A minibinder against an OmpA family protein

A phenylalanine on a helix, next to a patch of nonpolar strand residues, marks this site on the target, an OmpA family protein from Acidithiobacillus. All structures here were computed, and every statement about binding rests on a prediction, not a measurement.

Target sequence: MKKSAYQLLLLAGASFGLAACAPVHYHYCDLNCWHKPKPVPVKPVAPPPPAKIIAPVEHFVLQSKPVTIRGVNFTTNSSKLMTADIAVLDSAARFALKHPTAILLVKGYCSKTGSYKYNLGLSQERAASVAHYLMGRGVPNYRIITRGYSWEDPVASNATREGRFLNQRVVIDTSIKVRKSVP

Starting binder: GEEEYENLPKTRENLRKLAREIKALVKKITERRENGEDDDEDEMDKLFDELFYKFVAHNEMSEALKKQ

Predicted structure:
């Protein structure tokens, strides 16, 4: 379709064009000259610990309710999102944008085929694919935590093709704040 | 909405019913996108909200059944 301005910018950013692919981690000068990049990471500031309880409640407290979002699955050996996954992920992204304090734990899983170590990598890639989609929908990076679990915690039999498909998944754990009446 | 699911009996049959409803809603959203019938942003937003709150209800019912 169209090459993004960033693609053209990256080609111009590799101004020497000497390497077939610019190293992912490259160095350049001040104002696009030959210097090591000066990373200016604006790390999210950790919130300070909350103060102790001072006053009685007003009839409500905010209580966290856990939410697990399922229905994100993958074909064998793949971390590519399928069309049904997108519907679920857009729902998750919409929630995250409406709830700016929510943290999304994106947990990747595999079926029990091949080696544990291989599947640890694949499950992390599945989690990363989901995280990248959510970031593309506007969810900030610092609110997304990814983790691969290989073939841990199967939800179906690994002996059947259908069961393996159900295990080849990403699960998103998050929470919502709800009001709870206090006596 | 959310209240509707808080009043359902917490049974494995109702948990499976919620799971089926989630699947059906995902299918509905996916088909609308594949058919180019997703232009009404307000309607699509309602479907996404409904899907999320079905996940909330499913999780609450699943947790309650584990305590039994």
């Amino acid at each position: 379709m169209k090459k993004s301005a960033y693609q053209l910018l990256l080609l111009a950013g590799a101004s020497f064009g000497l390497a077939a692919c610019a190293p992912v981690h490259y160095h350049y000068c001040d104002l696009n000259c030959w210097h090591k990049p000066k990373p200016v990471p604006v790390k999210p500031v950790a919130p300070p610990p909350p103060a102790k309880i001072i006053a009685p409640v007003e009839h409500f407290v905010l209580q966290s309710k856990p939410v697990t979002i399922r229905g994100v699955n993958f074909t064998t050996n793949s971390s590519k999102l399928m069309t049904a996954d997108i519907a679920v992920l857009d729902s998750a992204a919409r929630f995250a944008l409406k709830h700016p304090t929510a943290i999304l734990l994106v947990k990747g899983y595999c079926s029990k085929t091949g080696s544990y170590k291989y599947n640890l990598g694949l499950s992390q890639e599945r989690a990363a694919s989901v995280a990248h989609y959510l970031m593309g929908r506007g969810v900030p990076n610092y609110r997304i935590i990814t983790r691969g679990y290989s073939w841990e915690d199967p939800v179906a039999s690994n002996a059947t093709r259908e069961g393996r498909f159900l295990n080849q998944r990403v699960v998103i754990d998050t929470s919502i704040k709800v009001r709870k009446s206090v006596p | 909405g959310e209240e509707e699911y808080e009043n359902l009996p917490k049974t494995r049959e109702n948990l499976r019913k919620l799971a089926r409803e989630i699947k059906a809603l995902v299918k509905k959203i996916t088909e609308r996108r594949e058919n180019g019938e997703d232009d009404d942003e307000d309607e699509m937003d309602k479907l996404f909200d409904e899907l999320f709150y079905k996940f909330v209800a499913h999780n609450e019912m699943s947790e309650a059944l584990k305590k039994q």

The binder began with two helices against the target. The first touched the target's Thr83, Ala84, Ala87, Val88 and Asp90. The second ran from the target's Arg94 and Lys98, past that phenylalanine, Phe95, to the strand carrying Lys65, Val67 and Ile69. Each step mutated the best design so far and was compared with it.

Step 1 put arginine in place of Glu34, glutamate in place of Leu51, leucine in place of Phe52 and serine in place of His58, and ranked far worse. No reliable complex emerged. Phe52 had lain against the target's Val67, Ile69, Phe95 and Ile176, and Leu51 against its Ser91. Shrinking one and charging the other may have spoiled this largely nonpolar contact.

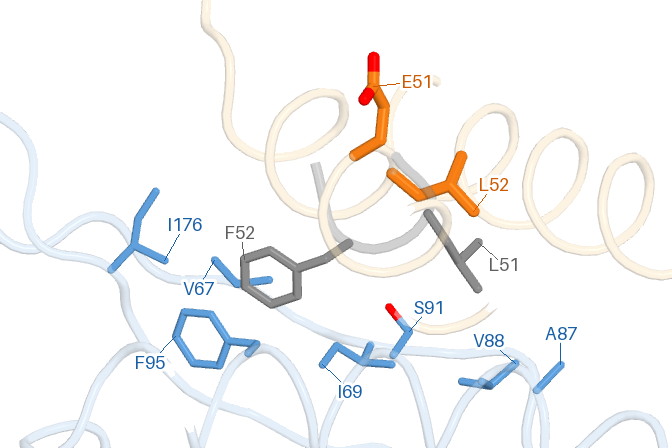
Leucine in place of Phe52 and glutamate in place of Leu51, overlaid on the earlier pose near the target's Ser91 and Phe95, with old side chains gray, new ones orange and target residues blue. Only one of the repeated predictions is pictured each time, with dashes for its possible hydrogen bonds; only those that persist from model to model count as bonds in the text.

In step 2, tyrosine in place of Thr30, valine in place of Arg33, lysine in place of Phe48 and serine in place of Val56 were predicted to impair binding severely. The binder's placement became uncertain. Arg33 had formed a salt bridge with the target's Asp90, which valine cannot do, and Phe48 and Val56 had supplied nonpolar packing. The blame could not be divided.

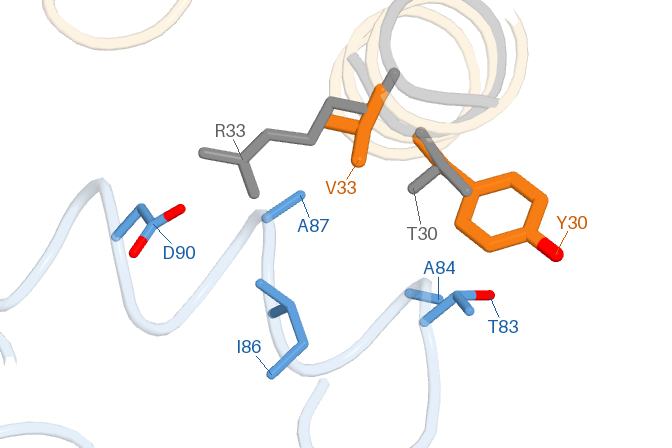
Tyrosine in place of Thr30 and valine in place of Arg33, overlaid on the earlier pose near the target's Thr83 and Asp90.

Step 3, glycine in place of Ala19 and isoleucine in place of Thr30, brought a predicted loss. Ile30 reached the target's Ala84 as well as Thr83, but contacts with its Val88 and Arg94 were lost elsewhere. Position 19 made no lasting contact, though glycine may have loosened the first helix.

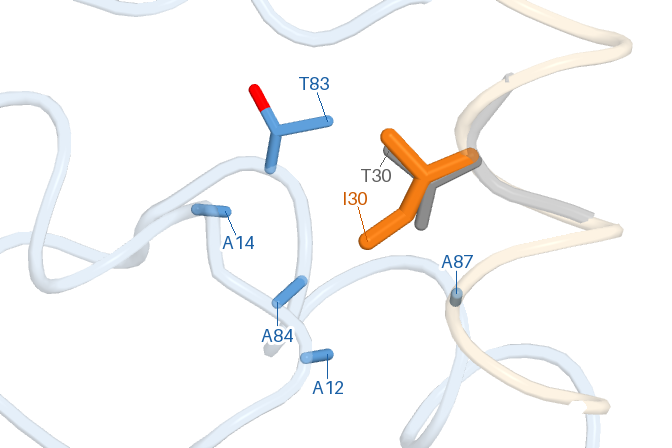
Isoleucine in place of Thr30 near the target's Thr83 and Ala84, with the old binder overlaid on the new pose.

With phenylalanine in place of Asp49 and valine in place of Phe55, step 4 was predicted to bind far worse. It gave no dependable pose. Asp49 had paired with the target's Arg94 and Lys98, and Phe55 had covered its Ile69, Arg70 and Val88. Losing the charge, the reach or both could have been responsible.

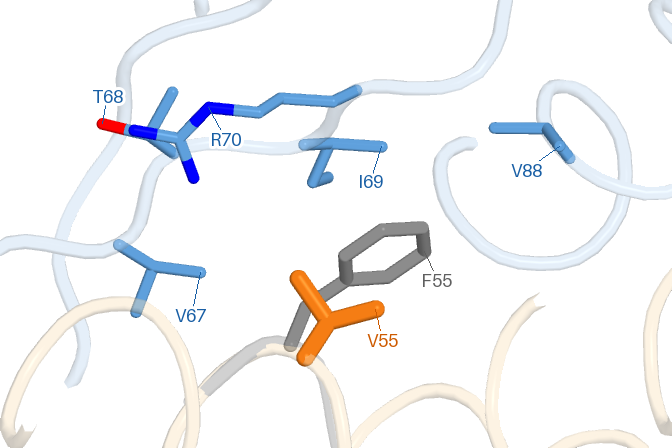
Valine in place of Phe55, overlaid on the earlier pose near the target's Ile69, Arg70 and Val88.

Step 5 put proline in place of Arg12 and isoleucine in place of Val26, and ranked better. Both were kept. Ile26 met the target's Ala84 and Val88 as valine had, perhaps more snugly with its extra carbon, while position 12 stayed out of the interface. Neither could be credited alone.

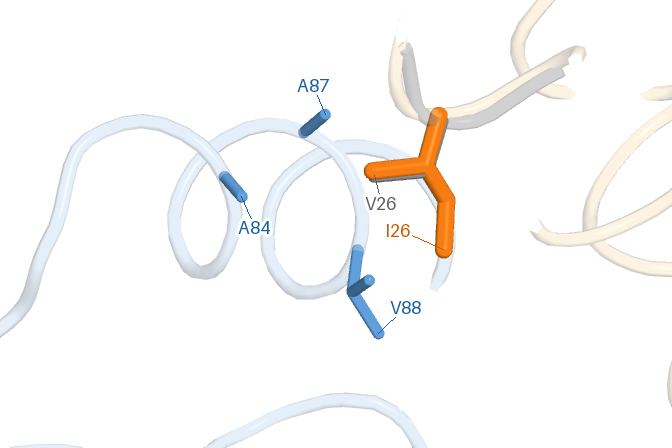
Isoleucine in place of Val26, beside the target's Ala84, Ala87 and Val88.

Arginine in place of Glu60, step 6, was predicted to be very harmful. Glu60 had made a salt bridge with the target's Lys65, and the variant had no convincing pose. Reversing the charge probably turned attraction into repulsion.

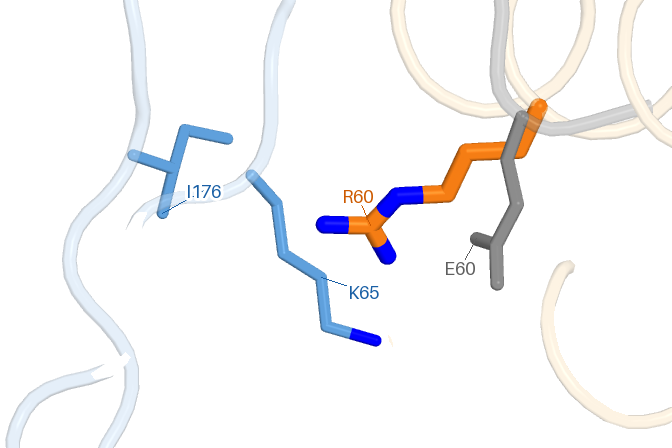
Arginine in place of Glu60, near the target's Lys65 and Ile176.

In step 7, leucine in place of Phe55 was predicted to improve binding, and was kept. Leu55 held the target's Val88 but released Ile69 and Arg70. The binder's Ile26 and Leu51 gained the target's Ala87, and Phe52 packed against its Ser91, although backbone hydrogen bonds to that serine and Val56's contact with the target's Val67 disappeared. The smaller side chain may have let the helices settle closer.

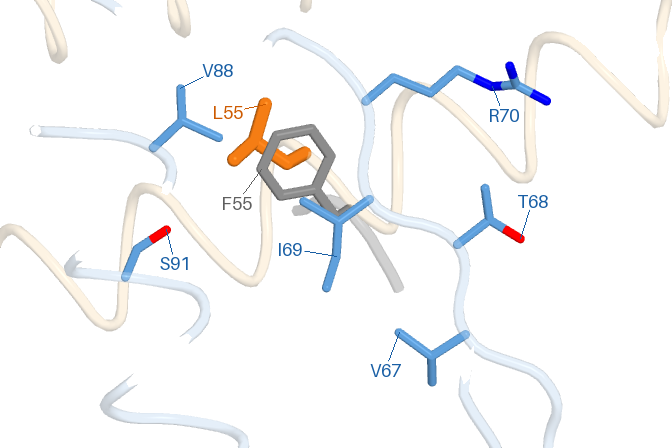
Leucine in place of Phe55, among the target's Ile69, Arg70 and Val88.

Step 8 put valine in place of Leu51 and tyrosine in place of Phe52, for a large predicted loss. No trustworthy complex formed. Leu51 had rested on the target's Ala87 and Ser91, and Phe52 on its Ile69, Ser91 and Phe95. Valine may have fallen short, or tyrosine's hydroxyl may have been buried without a partner.

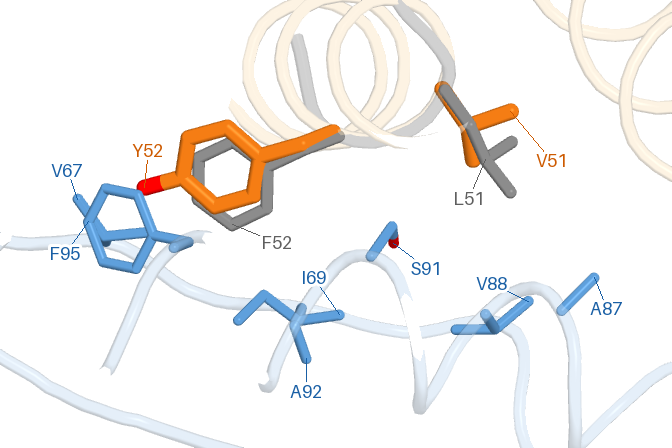
Valine in place of Leu51 and tyrosine in place of Phe52, overlaid on the earlier pose near the target's Ala87, Ser91 and Phe95.

Step 9, isoleucine in place of Thr30 on its own, was predicted to be helpful and was carried forward. Ile30 again added the target's Ala84 to Thr83, probably a better use of that surface, though the binder shifted and Ile26 left the target's Ala87. The loss in step 3 therefore likely came from the glycine or the different background.

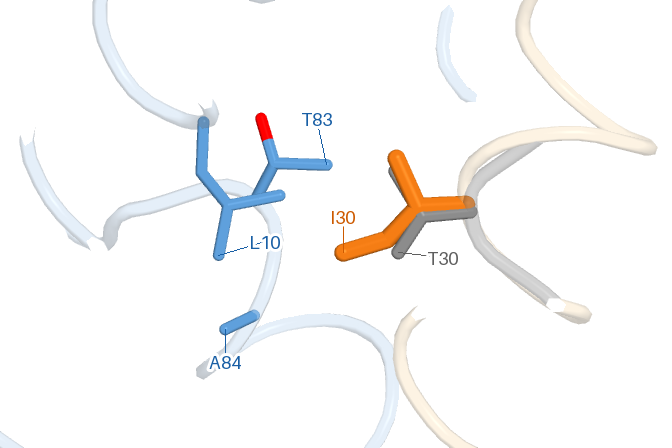
Isoleucine in place of Thr30 beside the target's Thr83 and Ala84, with the old binder overlaid on the new pose.

Step 10 combined tyrosine in place of Ile26, tyrosine in place of Glu41, glutamine in place of Asp49 and aspartate in place of Glu63, and ranked far worse. The pose was unresolved. Tyrosine may have been too bulky against the target's Ala84, and glutamine lacked the charge Asp49 had offered its Arg94 and Lys98.

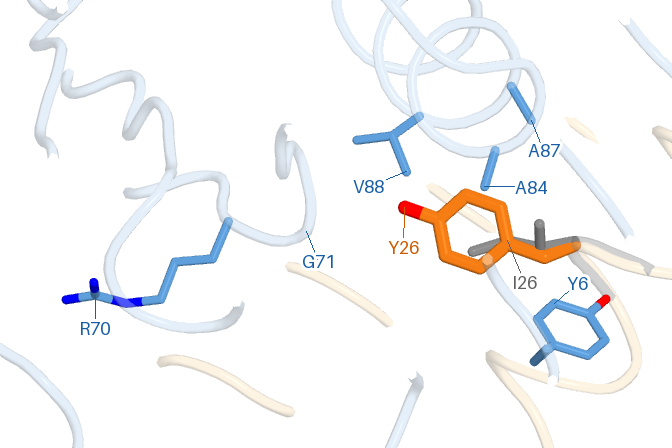
Tyrosine in place of Ile26, overlaid on the earlier pose near the target's Ala84, Ala87 and Val88.

Threonine in place of Ile26, step 11, was predicted to impair binding greatly. Thr26 still touched the target's Ala84, while the binder shifted and Phe48's backbone regained its hydrogen bond to the target's Ser91. These contacts did not explain the drop, but a hydroxyl may be costly on so nonpolar a patch.

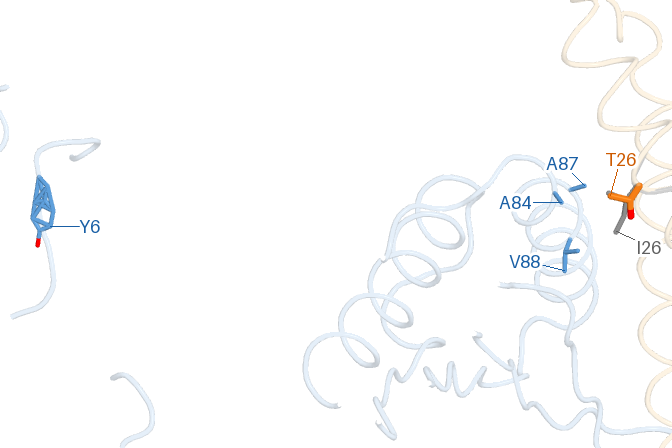
Threonine in place of Ile26, near the target's Ala84, Ala87 and Val88.

In step 12, valine in place of Glu43 was predicted to be harmless, with no gain, and was not kept. The pose moved, but neither side chain on this part of the second helix engaged the target steadily.

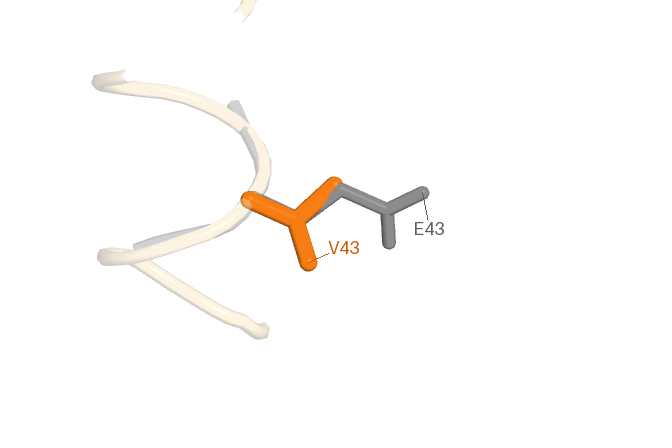
Valine in place of Glu43, with no target residue near enough to draw.

Step 13, aspartate in place of Glu37, ranked about the same and was set aside. Despite a shift in pose, this loop position stayed clear of the target and kept its charge.

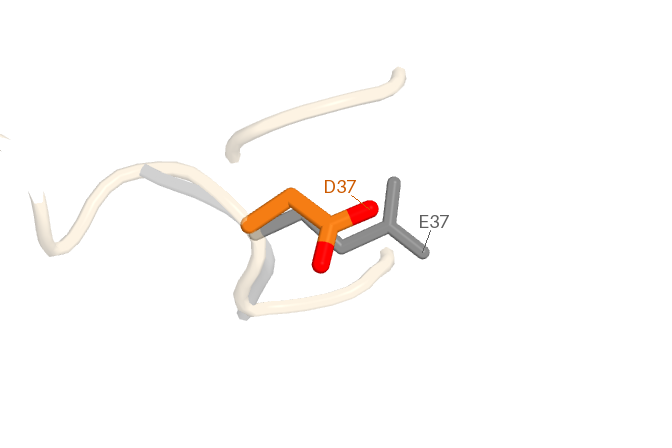
Aspartate in place of Glu37, with the old binder overlaid on the new pose and no target residue nearby.

With proline in place of Glu60, step 14 was predicted to bind much worse. By then Glu60 only grazed the target's Lys65 and Pro66. Proline lost even that, and as the binder moved, Ile30 left the target's Ala84 and Asn59 its Thr68. Like arginine, proline removed an acid near Lys65, and it may also have bent the helix.

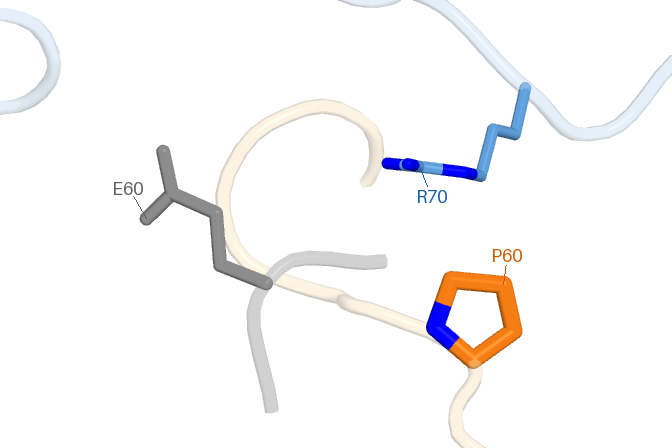
Proline in place of Glu60 near the target's Arg70, with the old binder overlaid on the new pose.

Step 15 put valine in place of Arg33, leucine in place of Phe52, leucine in place of Val56 and arginine in place of Glu60, giving a large predicted loss. The binder could not be placed reliably. Arginine at 60 had already been damaging alone, so the cost of losing Arg33's bridge to the target's Asp90, or Phe52's ring against its Phe95, remained unclear.

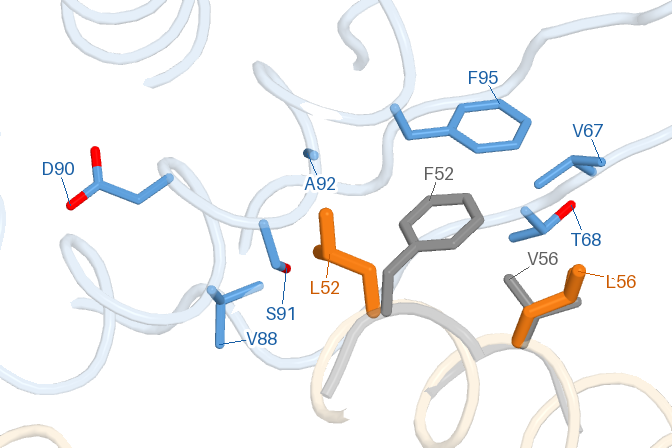
Leucine in place of both Phe52 and Val56, overlaid on the earlier pose near the target's Val67, Ser91 and Phe95.

Isoleucine in place of Phe48, step 16, left predicted binding about unchanged and was not adopted. Ile48 still covered the target's Asp90, Ser91 and Arg94. In a shifted pose, Ile26 took over the target's Ala87 and Ile30 lost its Ala84. Nonpolar bulk apparently sufficed here without a ring.

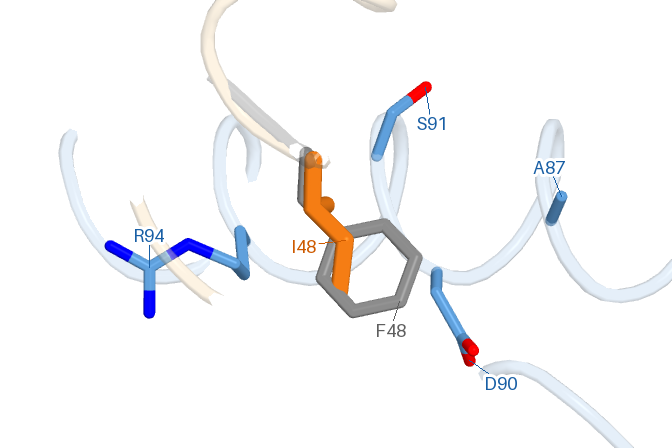
Isoleucine in place of Phe48, beside the target's Asp90, Ser91 and Arg94.

Step 17 put aspartate in place of Tyr5, methionine in place of Arg32, valine in place of Glu43 and serine in place of Asn59, and ranked better. All four were kept, and the binder took a different pose. Only position 59 made steady contact. Asparagine had packed against the target's Thr68, whereas serine hydrogen-bonded to its backbone, and both bonded to the target's Arg70. That may have helped, but serine was never tried alone.

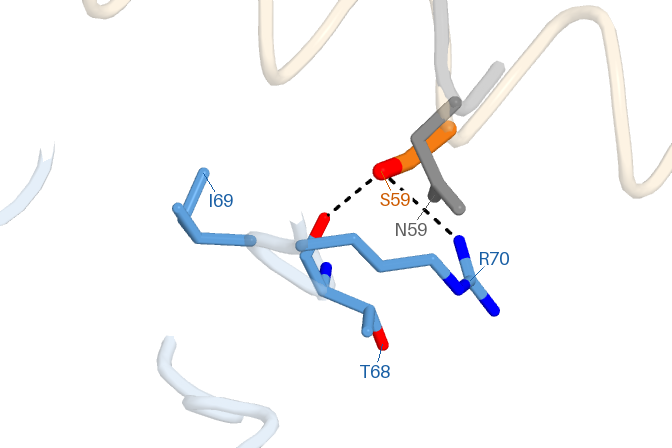
Serine in place of Asn59, beside the target's Thr68, Ile69 and Arg70.

This design was the best overall. It ranked far better than the start, with a confidently predicted interface, and carried Asp5, Pro12, Ile26, Ile30, Met32, Val43, Leu55 and Ser59.

Final binder: GEEEDENLPKTPENLRKLAREIKALIKKIIEMRENGEDDDEDVMDKLFDELFYKLVAHSEMSEALKKQ

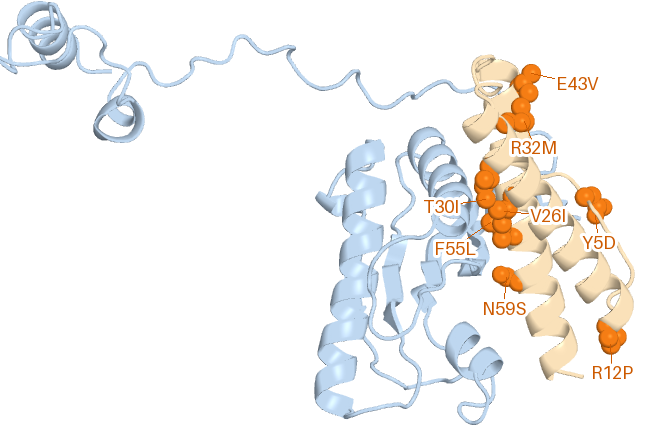
The final complex, with the target pale blue, the binder pale orange and side chains that differ from the start as orange spheres.

The predictions favored a nonpolar center. The binder's Phe52 lay against the target's Ile69, Ser91, Ala92, Phe95 and Ile176, flanked by Leu51 and Val56, though none of these three was changed alone. Leucine was preferred to phenylalanine at binder position 55, and either phenylalanine or isoleucine served at 48. Isoleucine at 26 and 30 suited the target's Thr83, Ala84 and Ala87.

Around that center, the favored design matched the target's charges: Arg33 faced its Asp90, Glu41, Asp45 and Asp49 faced its Arg94 and Lys98, Glu60 faced its Lys65, and Glu63 faced its Arg70. The binder's Ser59 added hydrogen bonds along the strand. The predictions argued most clearly against threonine at binder position 26 and arginine or proline at 60. Combinations that replaced Phe52 or removed the charge at 33 or 49 also ranked far worse, while the changes tried at 37 and 43 mattered little.